User: I have an antibody Fv designed against a small heat shock protein. How does it sit on its target?

Target sequence: MTMFEKRRLMAEKMMEDMIKNMREMQKEFEKKISEYTENIPEKLNMDVIETDDQIIIKTDLPGVKKEDINIELTENTISISAVFEEEVEVQEANFVKKERKYGEARREMRLPEKIKVEEARAKFENGVLTVELPKVEVKKKQVLKVE

Starting design: VH: DVQLQESGPSLVKPSQTLSLTCSVTGDSITSNFWSWIRKFPGNRLEYMGYVSELGSTYYNPSLKSRISITRDTSKNQYYLDLNSVTTEDTATYYCANFYLNYWGQGTLVTVSA VL: DIVLTQSPATLSVTPGNSVSLSCRASQSIRGLLHWYQQKSHESPRLLIKFANTLVSGIPSRFSGSGSGTDFTLSINSVETEDFGMYFCQQRNFNDVTFGGGTKLEIK

A model of the two together, with the target as the first chain:
Amino acid sequence: MTMFEKRRLMAEKMMEDMIKNMREMQKEFEKKISEYTENIPEKLNMDVIETDDQIIIKTDLPGVKKEDINIELTENTISISAVFEEEVEVQEANFVKKERKYGEARREMRLPEKIKVEEARAKFENGVLTVELPKVEVKKKQVLKVE
Amino acid sequence: DVQLQESGPSLVKPSQTLSLTCSVTGDSITSNFWSWIRKFPGNRLEYMGYVSELGSTYYNPSLKSRISITRDTSKNQYYLDLNSVTTEDTATYYCANFYLNYWGQGTLVTVSA
Amino acid sequence: DIVLTQSPATLSVTPGNSVSLSCRASQSIRGLLHWYQQKSHESPRLLIKFANTLVSGIPSRFSGSGSGTDFTLSINSVETEDFGMYFCQQRNFNDVTFGGGTKLEIK
């Protein structure tokens, strides 16, 4: 077995393990809500990426329609909310029917720097919302001289 | 277990400020959105507003010039101030979370001369 | 504002019988409607969320249906502890409104 084949097998195993762990975590989350309290509000997981001239917010919204996403901005805050909709099959007597189930999640966060609200952009692709927030002030790097 | 409890005076004179406290246990007020609701005589419910995780507020437009919702994170409490009250502000006042699935017991506030 | 209209205003029923309570929205709210029970001297209690999802700990004799503008809360075989007020509630972002309520009382 070549070193390339060993690396490929390890990468495939890592990917399989990551997918399994994500599925198990989702199941445990759903179980805890059901067992502990069904009224724990869902919070969106929001990743913040800061570049020299932008703040980029990414959040996973699997199964959410674009029109069910609401984004509210100020120059120093962002609030994202989403409505989740799922069609499920319900056994009823001697036949199966389809029902619509809904959920709602919301999160607010303070931005690390002021942004230009009017220049903000958002896109939603493959279940991921990306919000691009240009900064008001762009940080400039300086080379510090040692004396 | 999240628990909410309202406190404050049960009688307020017209033109004064109605001030209520909500004490929250079982959750941090910085981890959620928290609401005020009132129920008038005759069983009409009115959503008054909320304070967010970051301390931002929303106020029902019908109350916007008179309402203030604030918080003290060190006491795990949030507050309602309703200015310039009239007898029409007589109601039972509730604190609740954002999704309105946890409510306080409610406190009746009577506005009377 | 989205207006929720509940009917009837009062519903008298003998324990053991089944009832249905109506909530109608002034515009479509899809399935984003919630039902509460409030007994005398108590705070509201969430029964049904998102039109048809029974809250844990609520008896299975309660059920909800409807979408769009017309919603129904059903109570199969009413028990004496079920008497009280019932409210529907919706949220469209920050716009939260309640129906006027239906009083369920003993016949």

Reply: It lies across the target's strands and an adjoining loop. Every structure and outcome here is a prediction, with no binding measurements behind it. H: and L: mark the antibody's heavy and light chains, and unprefixed residues belong to the target. Numbering is sequential along each chain.

The heavy chain gathers around R106 and E108. H:F33 touches both, H:F98 and H:Y50 meet R106, and H:S52 and H:S56 hydrogen-bond to E108. The light chain covers Y102 with L:L32 and L:F50, while L:R30 forms a salt bridge with D68. Each trial is compared with the template, the best design so far.

User: The first trial pairs L:N52→S and L:V55→E in CDR-L2. The asparagine hydrogen-bonds to the R100 backbone, and the valine has no lasting target contact. What happens?

Reply: The design ranks about the same, so the template stays. L:S52 only grazes K101, and L:E55 makes no stable contact. The bond to R100 appears dispensable here.

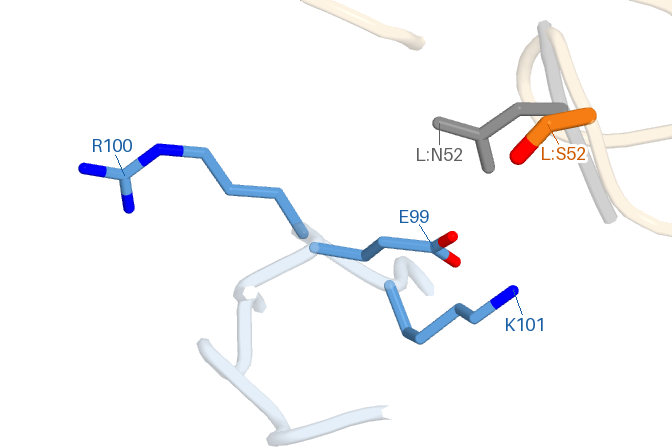
L:N52→S near E99, R100 and K101, with the old side chain gray, the new one orange and target residues blue. Dashes in these pictures mark polar contacts in a single prediction; only those that persist from model to model count as bonds in the text.

User: What about L:R30→N in CDR-L1 with L:R91→K in CDR-L3? The first arginine pairs with D68, and the second brushes E104.

Reply: Predicted affinity is essentially unchanged, and neither is kept. L:N30 rests against Y102, while L:K91 forms a salt bridge with E104. The new charge pair may offset the lost one.

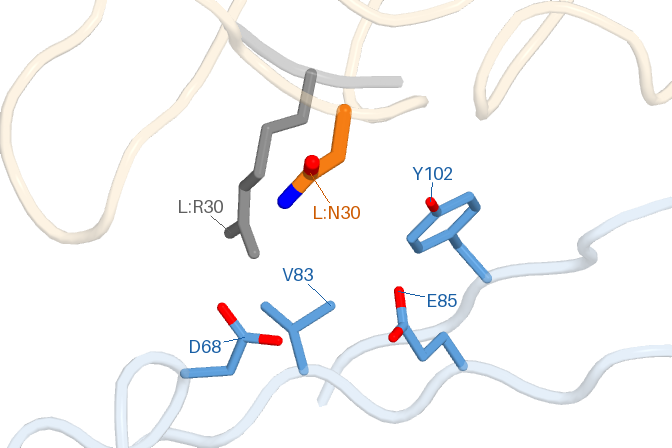
L:R30→N with D68, V83, E85 and Y102.

User: H:F98 in CDR-H3 lies against R106. What does H:F98→Y do?

Reply: It is predicted to improve binding, and the design becomes the template. Tyrosine keeps the packing and adds a hydrogen bond to R106, while L:F93 gains contact with S81. Arginine offers both a flat face and hydrogen-bond donors, which probably suits a ring bearing a hydroxyl.

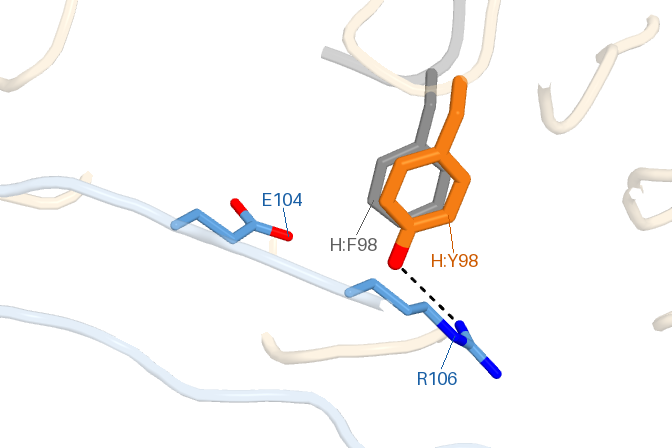
H:F98→Y beside E104 and R106.

User: Next come H:F33→T in CDR-H1 and L:F50→W in CDR-L2. The heavy-chain ring touches R106 and E108, and the light-chain ring covers Y102, G103 and E104.

Reply: This ranks better, and both substitutions carry forward. H:T33 hydrogen-bonds to R106, L:W50 covers Y102 and G103, and L:F93 now reaches I69. Another polar partner for R106 could explain the gain, but this trial cannot separate the two changes.

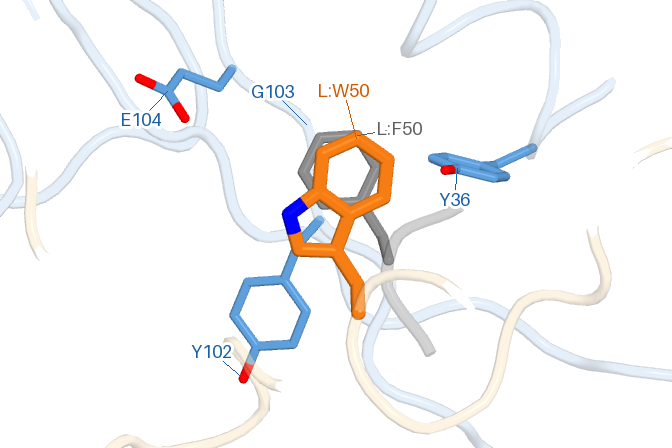
L:F50→W with Y36, Y102, G103 and E104.

User: L:R30 now bridges D68 and E85, close to the like-charged K65. L:N94 in CDR-L3 hydrogen-bonds to E72. How do L:R30→S and L:N94→F fare?

Reply: Predicted affinity decreases sharply, and the template stands. L:S30 only skims Y102, and L:F94 lies against E72 without bonding to it. Hydrogen bonds from H:Y50 to R106 and from the H:L54 backbone to E108 also disappear. Depriving these acidic residues of polar partners is a likely cause, though each substitution's share is unknown.

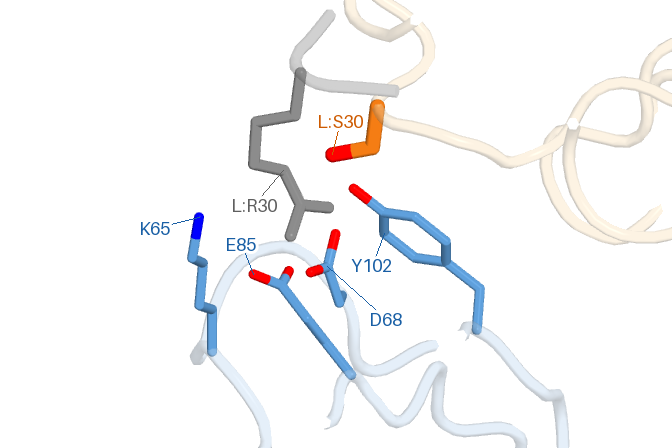
L:R30→S near K65, D68, E85 and Y102.

User: And L:G31→L alone? This CDR-L1 glycine hydrogen-bonds to Y102 through its backbone.

Reply: The variant is expected to be a much weaker binder and is dropped. Leucine presses against Y102, the backbone bond goes, and L:N52 loses a hydrogen bond to K101. A side chain here may crowd the target or disturb a loop shape that glycine allows.

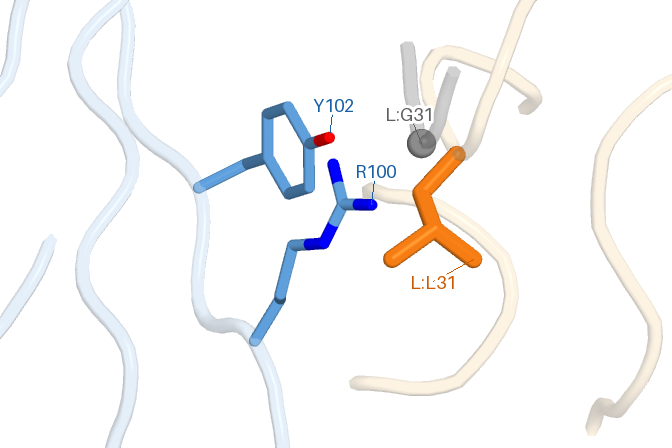
L:G31→L beside R100 and Y102.

User: Consider H:T33→I with L:T53→F in CDR-L2. The first threonine bonds to R106, and the second has slight contact with K101.

Reply: The pair ranks worse and is not kept. H:I33 touches R106 but has no hydroxyl to bond with it. L:F53 only brushes Y36 and E38, and the bond from L:N52 to K101 is lost. That fits a preference for a polar group at H:33, although the light-chain change could be responsible.

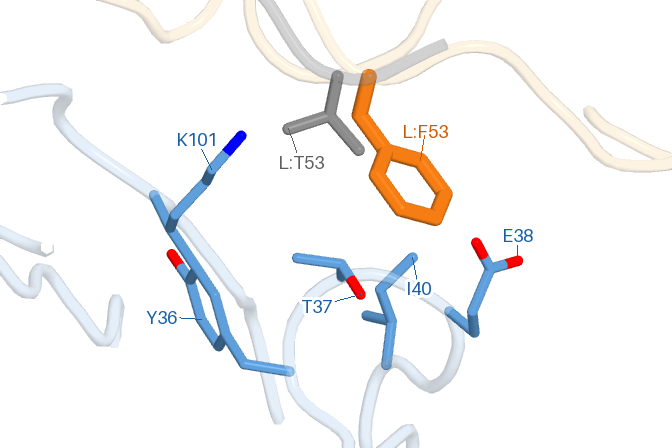
L:T53→F with Y36, T37, E38, I40 and K101.

User: L:L32 in CDR-L1 sits against Y102. What comes of L:L32→F?

Reply: Predicted affinity holds about level, leaving the template as it is. The ring reaches both V83 and Y102, and L:W50 also meets V83, but L:G31 loses its backbone bond to Y102. Extra packing may balance that loss.

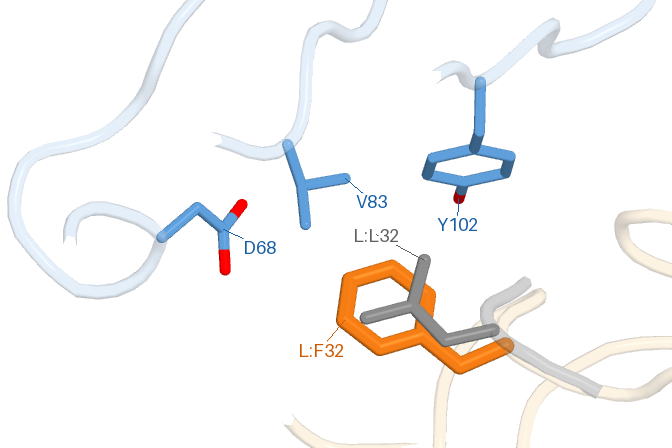
L:L32→F near D68, V83 and Y102.

User: What of L:R30→K with L:G31→S? These replace the arginine bridging D68 and E85 and the glycine bonded to Y102.

Reply: Together they are predicted to impair binding, so both are dropped. Lysine bridges only D68, serine rests on Y102 without the backbone bond, and L:N52 again loses its bond to K101. Lysine may span the acids less well than arginine's broad tip, and even a small side chain may be unwelcome at L:31.

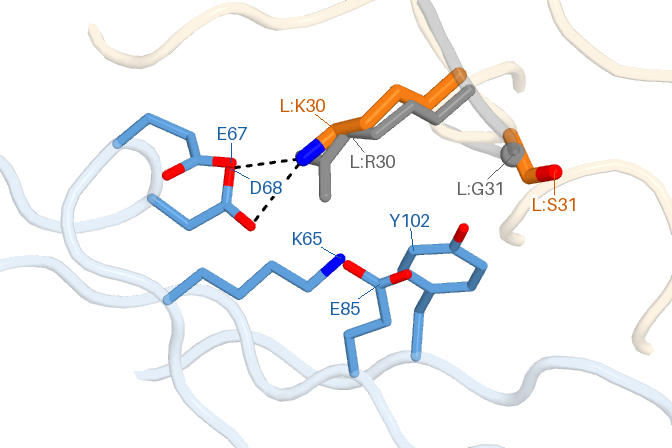
L:R30→K and L:G31→S with K65, E67, D68, E85 and Y102.

User: Now take L:R30→H with L:F93→N. The arginine has its salt bridges, and the CDR-L3 phenylalanine spreads over D68, I69, N70, S81 and V83.

Reply: The result is expected to be a weaker binder, and the template remains. L:H30 makes only glancing contact with D68 and Y102. L:N93 hydrogen-bonds to N70 but gives up the rest of the ring's footprint, and L:G31 and L:L32 lose their hold on Y102. The new bond probably cannot repay the combined losses.

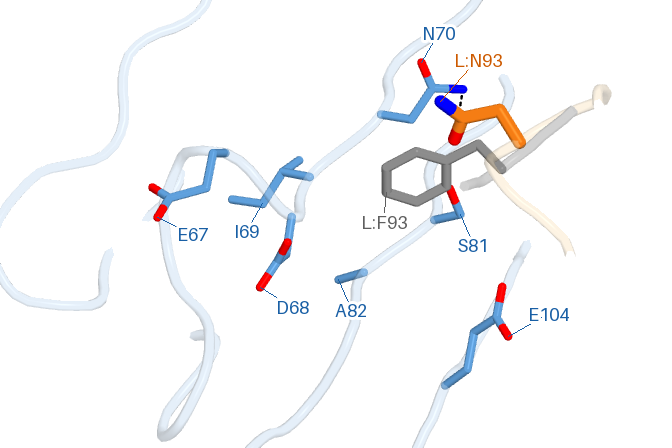
L:F93→N with E67, D68, I69, N70, S81, A82 and E104.

User: H:S52 in CDR-H2 bonds to E108, and H:Y99 in CDR-H3 leans on E104. How do H:S52→H and H:Y99→K compare?

Reply: Predicted affinity decreases, and neither is retained. Histidine still bonds to E108, but lysine leaves E104 and only grazes E38, I40 and E42. H:Y98 picks up E104, while H:Y50 loses its bond to R106 and H:L54 its backbone bond to E108. Either substitution might unsettle the heavy chain's fit.

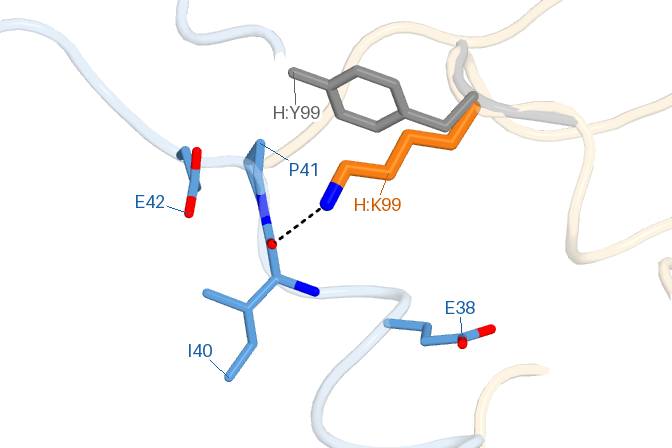
H:Y99→K near E38, I40, P41 and E42, with the old binder laid onto the new pose.

User: The next trial combines L:W50→T and L:R91→Y. The tryptophan covers Y102 and G103, and the arginine lightly contacts E104.

Reply: It ranks worse and is set aside. L:T50 touches Y102 and bonds to its backbone but leaves G103, while L:Y91 remains marginal at E104. L:R30 also loses its bridge to E85, and L:G31 its bond to Y102. An aromatic ring may cover this surface better, especially where glycine leaves the target backbone exposed, but the effect is not isolated.

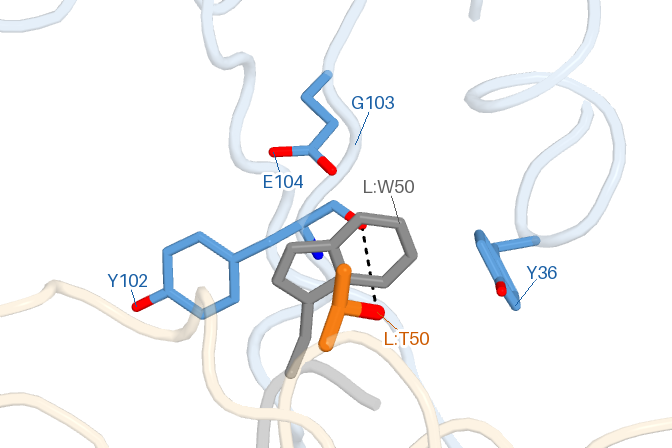
L:W50→T with Y36, Y102, G103 and E104.

User: What does L:R30→H do by itself, replacing the partner of D68 and E85?

Reply: It is predicted to impair binding, so arginine stays. Histidine settles against Y102 with no salt bridges, and L:G31 loses its backbone bond. Being shorter and mostly uncharged, histidine probably serves the acidic patch poorly. The earlier tolerance of asparagine came with L:K91, on a template where arginine bridged only D68.

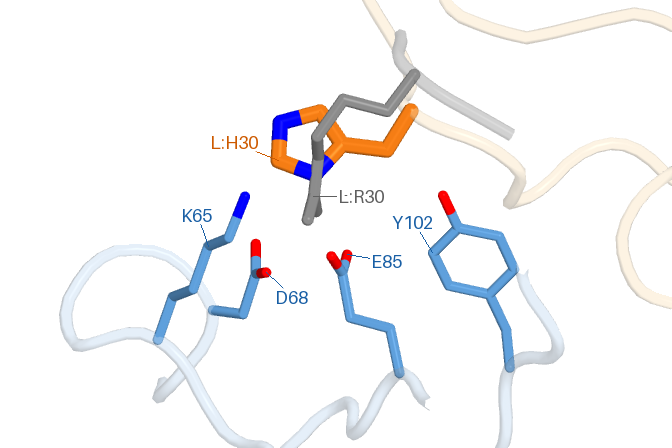
L:R30→H near K65, D68, E85 and Y102.

User: How about H:S56→N in CDR-H2 with L:V55→E? The serine bonds to E108, and the valine has no lasting target contact.

Reply: Predicted affinity increases, and both enter the template. H:N56 hydrogen-bonds to T77 as well as E108, as suits an amide that can both donate and accept. L:E55 still makes no stable contact, so the asparagine is the likelier contributor, though it is not tested alone.

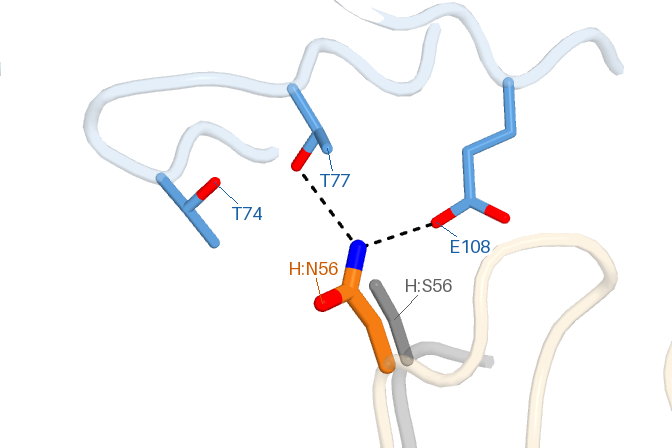
H:S56→N with T74, T77 and E108.

User: H:E53 in CDR-H2 bonds to E108 through its backbone, bringing like charges close. L:D95 in CDR-L3 has no regular target contact. What follows from H:E53→Q and L:D95→K?

Reply: The design ranks about level with the template, which stays. Glutamine keeps the backbone bond and removes the charge clash, while lysine finds no steady partner. The repulsion may cost little.

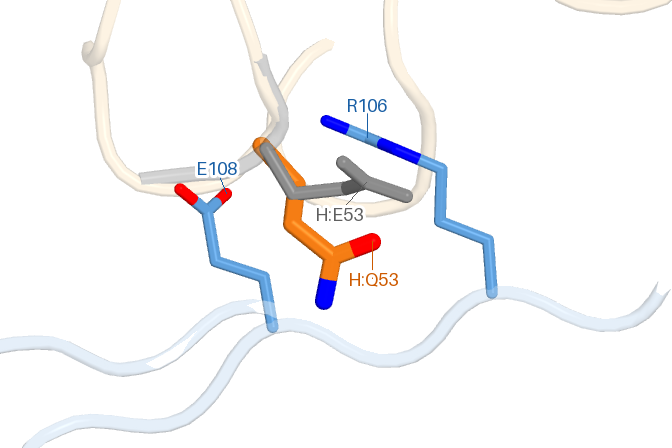
H:E53→Q beside R106 and E108.

User: And H:E53→Q, again next to E108, with L:W50→F, replacing the ring over Y102 and G103?

Reply: Binding is predicted to be much the same, and neither is adopted. H:Q53 keeps the backbone bond, and L:F50 covers Y102, G103 and E104. H:Y99 gains a bond to the R106 backbone, while H:T33 loses packing against R106 and L:F93 against V83. These shifts may cancel out.

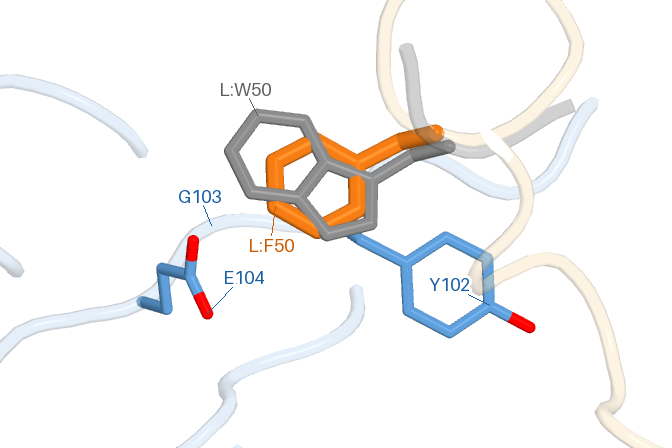
L:W50→F with Y102, G103 and E104.

User: What about L:W50→F alone, at that same contact with Y102 and G103?

Reply: It is expected to be about as strong a binder, so tryptophan remains. Phenylalanine covers the same residues, though L:F93 loses contact with V83. Either ring seems adequate, which suggests that H:F33→T mattered more in their earlier pairing.

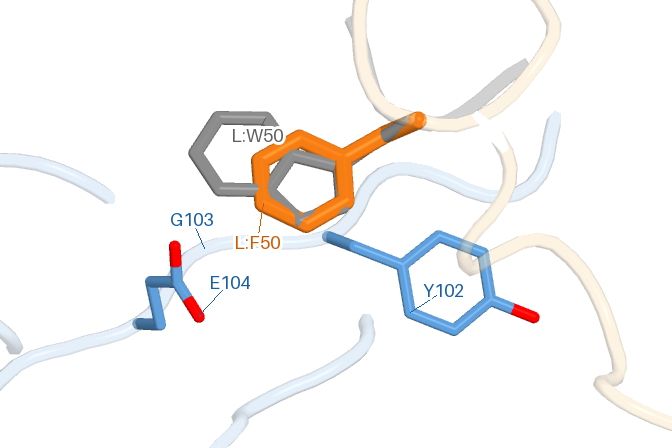
The single substitution L:W50→F beside Y102, G103 and E104.

User: Which design is best overall?

Reply: The template carrying H:F33→T, H:S56→N, H:F98→Y, L:F50→W and L:V55→E. It ranks far better than the starting design, and its interface is predicted with confidence.

Final design: VH: DVQLQESGPSLVKPSQTLSLTCSVTGDSITSNTWSWIRKFPGNRLEYMGYVSELGNTYYNPSLKSRISITRDTSKNQYYLDLNSVTTEDTATYYCANYYLNYWGQGTLVTVSA VL: DIVLTQSPATLSVTPGNSVSLSCRASQSIRGLLHWYQQKSHESPRLLIKWANTLESGIPSRFSGSGSGTDFTLSINSVETEDFGMYFCQQRNFNDVTFGGGTKLEIK

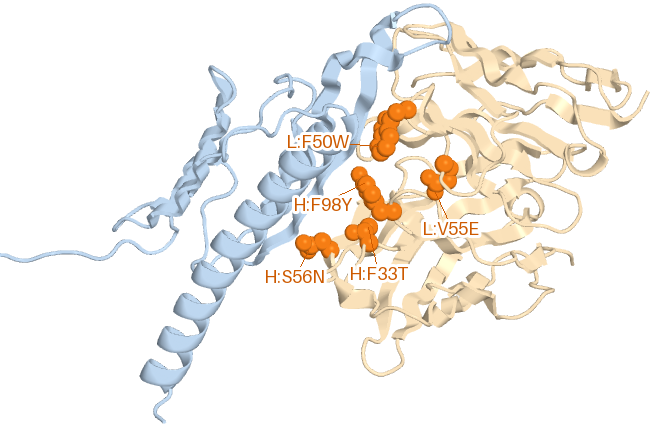
The whole final complex, with the target pale blue, the binder pale orange and side chains that differ from the start as orange spheres.

User: What does this target want from a binder?

Reply: The predictions favor hydroxyl-bearing side chains around R106: tyrosine at H:98, the one gain isolated by a single substitution, along with H:T33 and H:Y50. Around E108 they favor hydrogen-bond partners, H:S52 and H:N56, with the latter also reaching T77. H:L54 provides packing from E108 to R110, and H:Y99 covers E104.

In the light chain, they favor arginine at L:30 for D68 and E85, glycine at L:31, leucine or phenylalanine at L:32, and tryptophan or phenylalanine at L:50 over Y102 and G103. A broad ring at L:93 and a polar partner for E72 at L:94 also look useful, though that evidence comes from paired substitutions.

The clearest things to avoid are bulk at L:31 and histidine at L:30. More tentatively, the predictions discourage replacing the rings at L:50, L:93 or H:99 with polar, nonaromatic residues, or putting purely hydrophobic side chains where H:T33 and L:N94 make hydrogen bonds.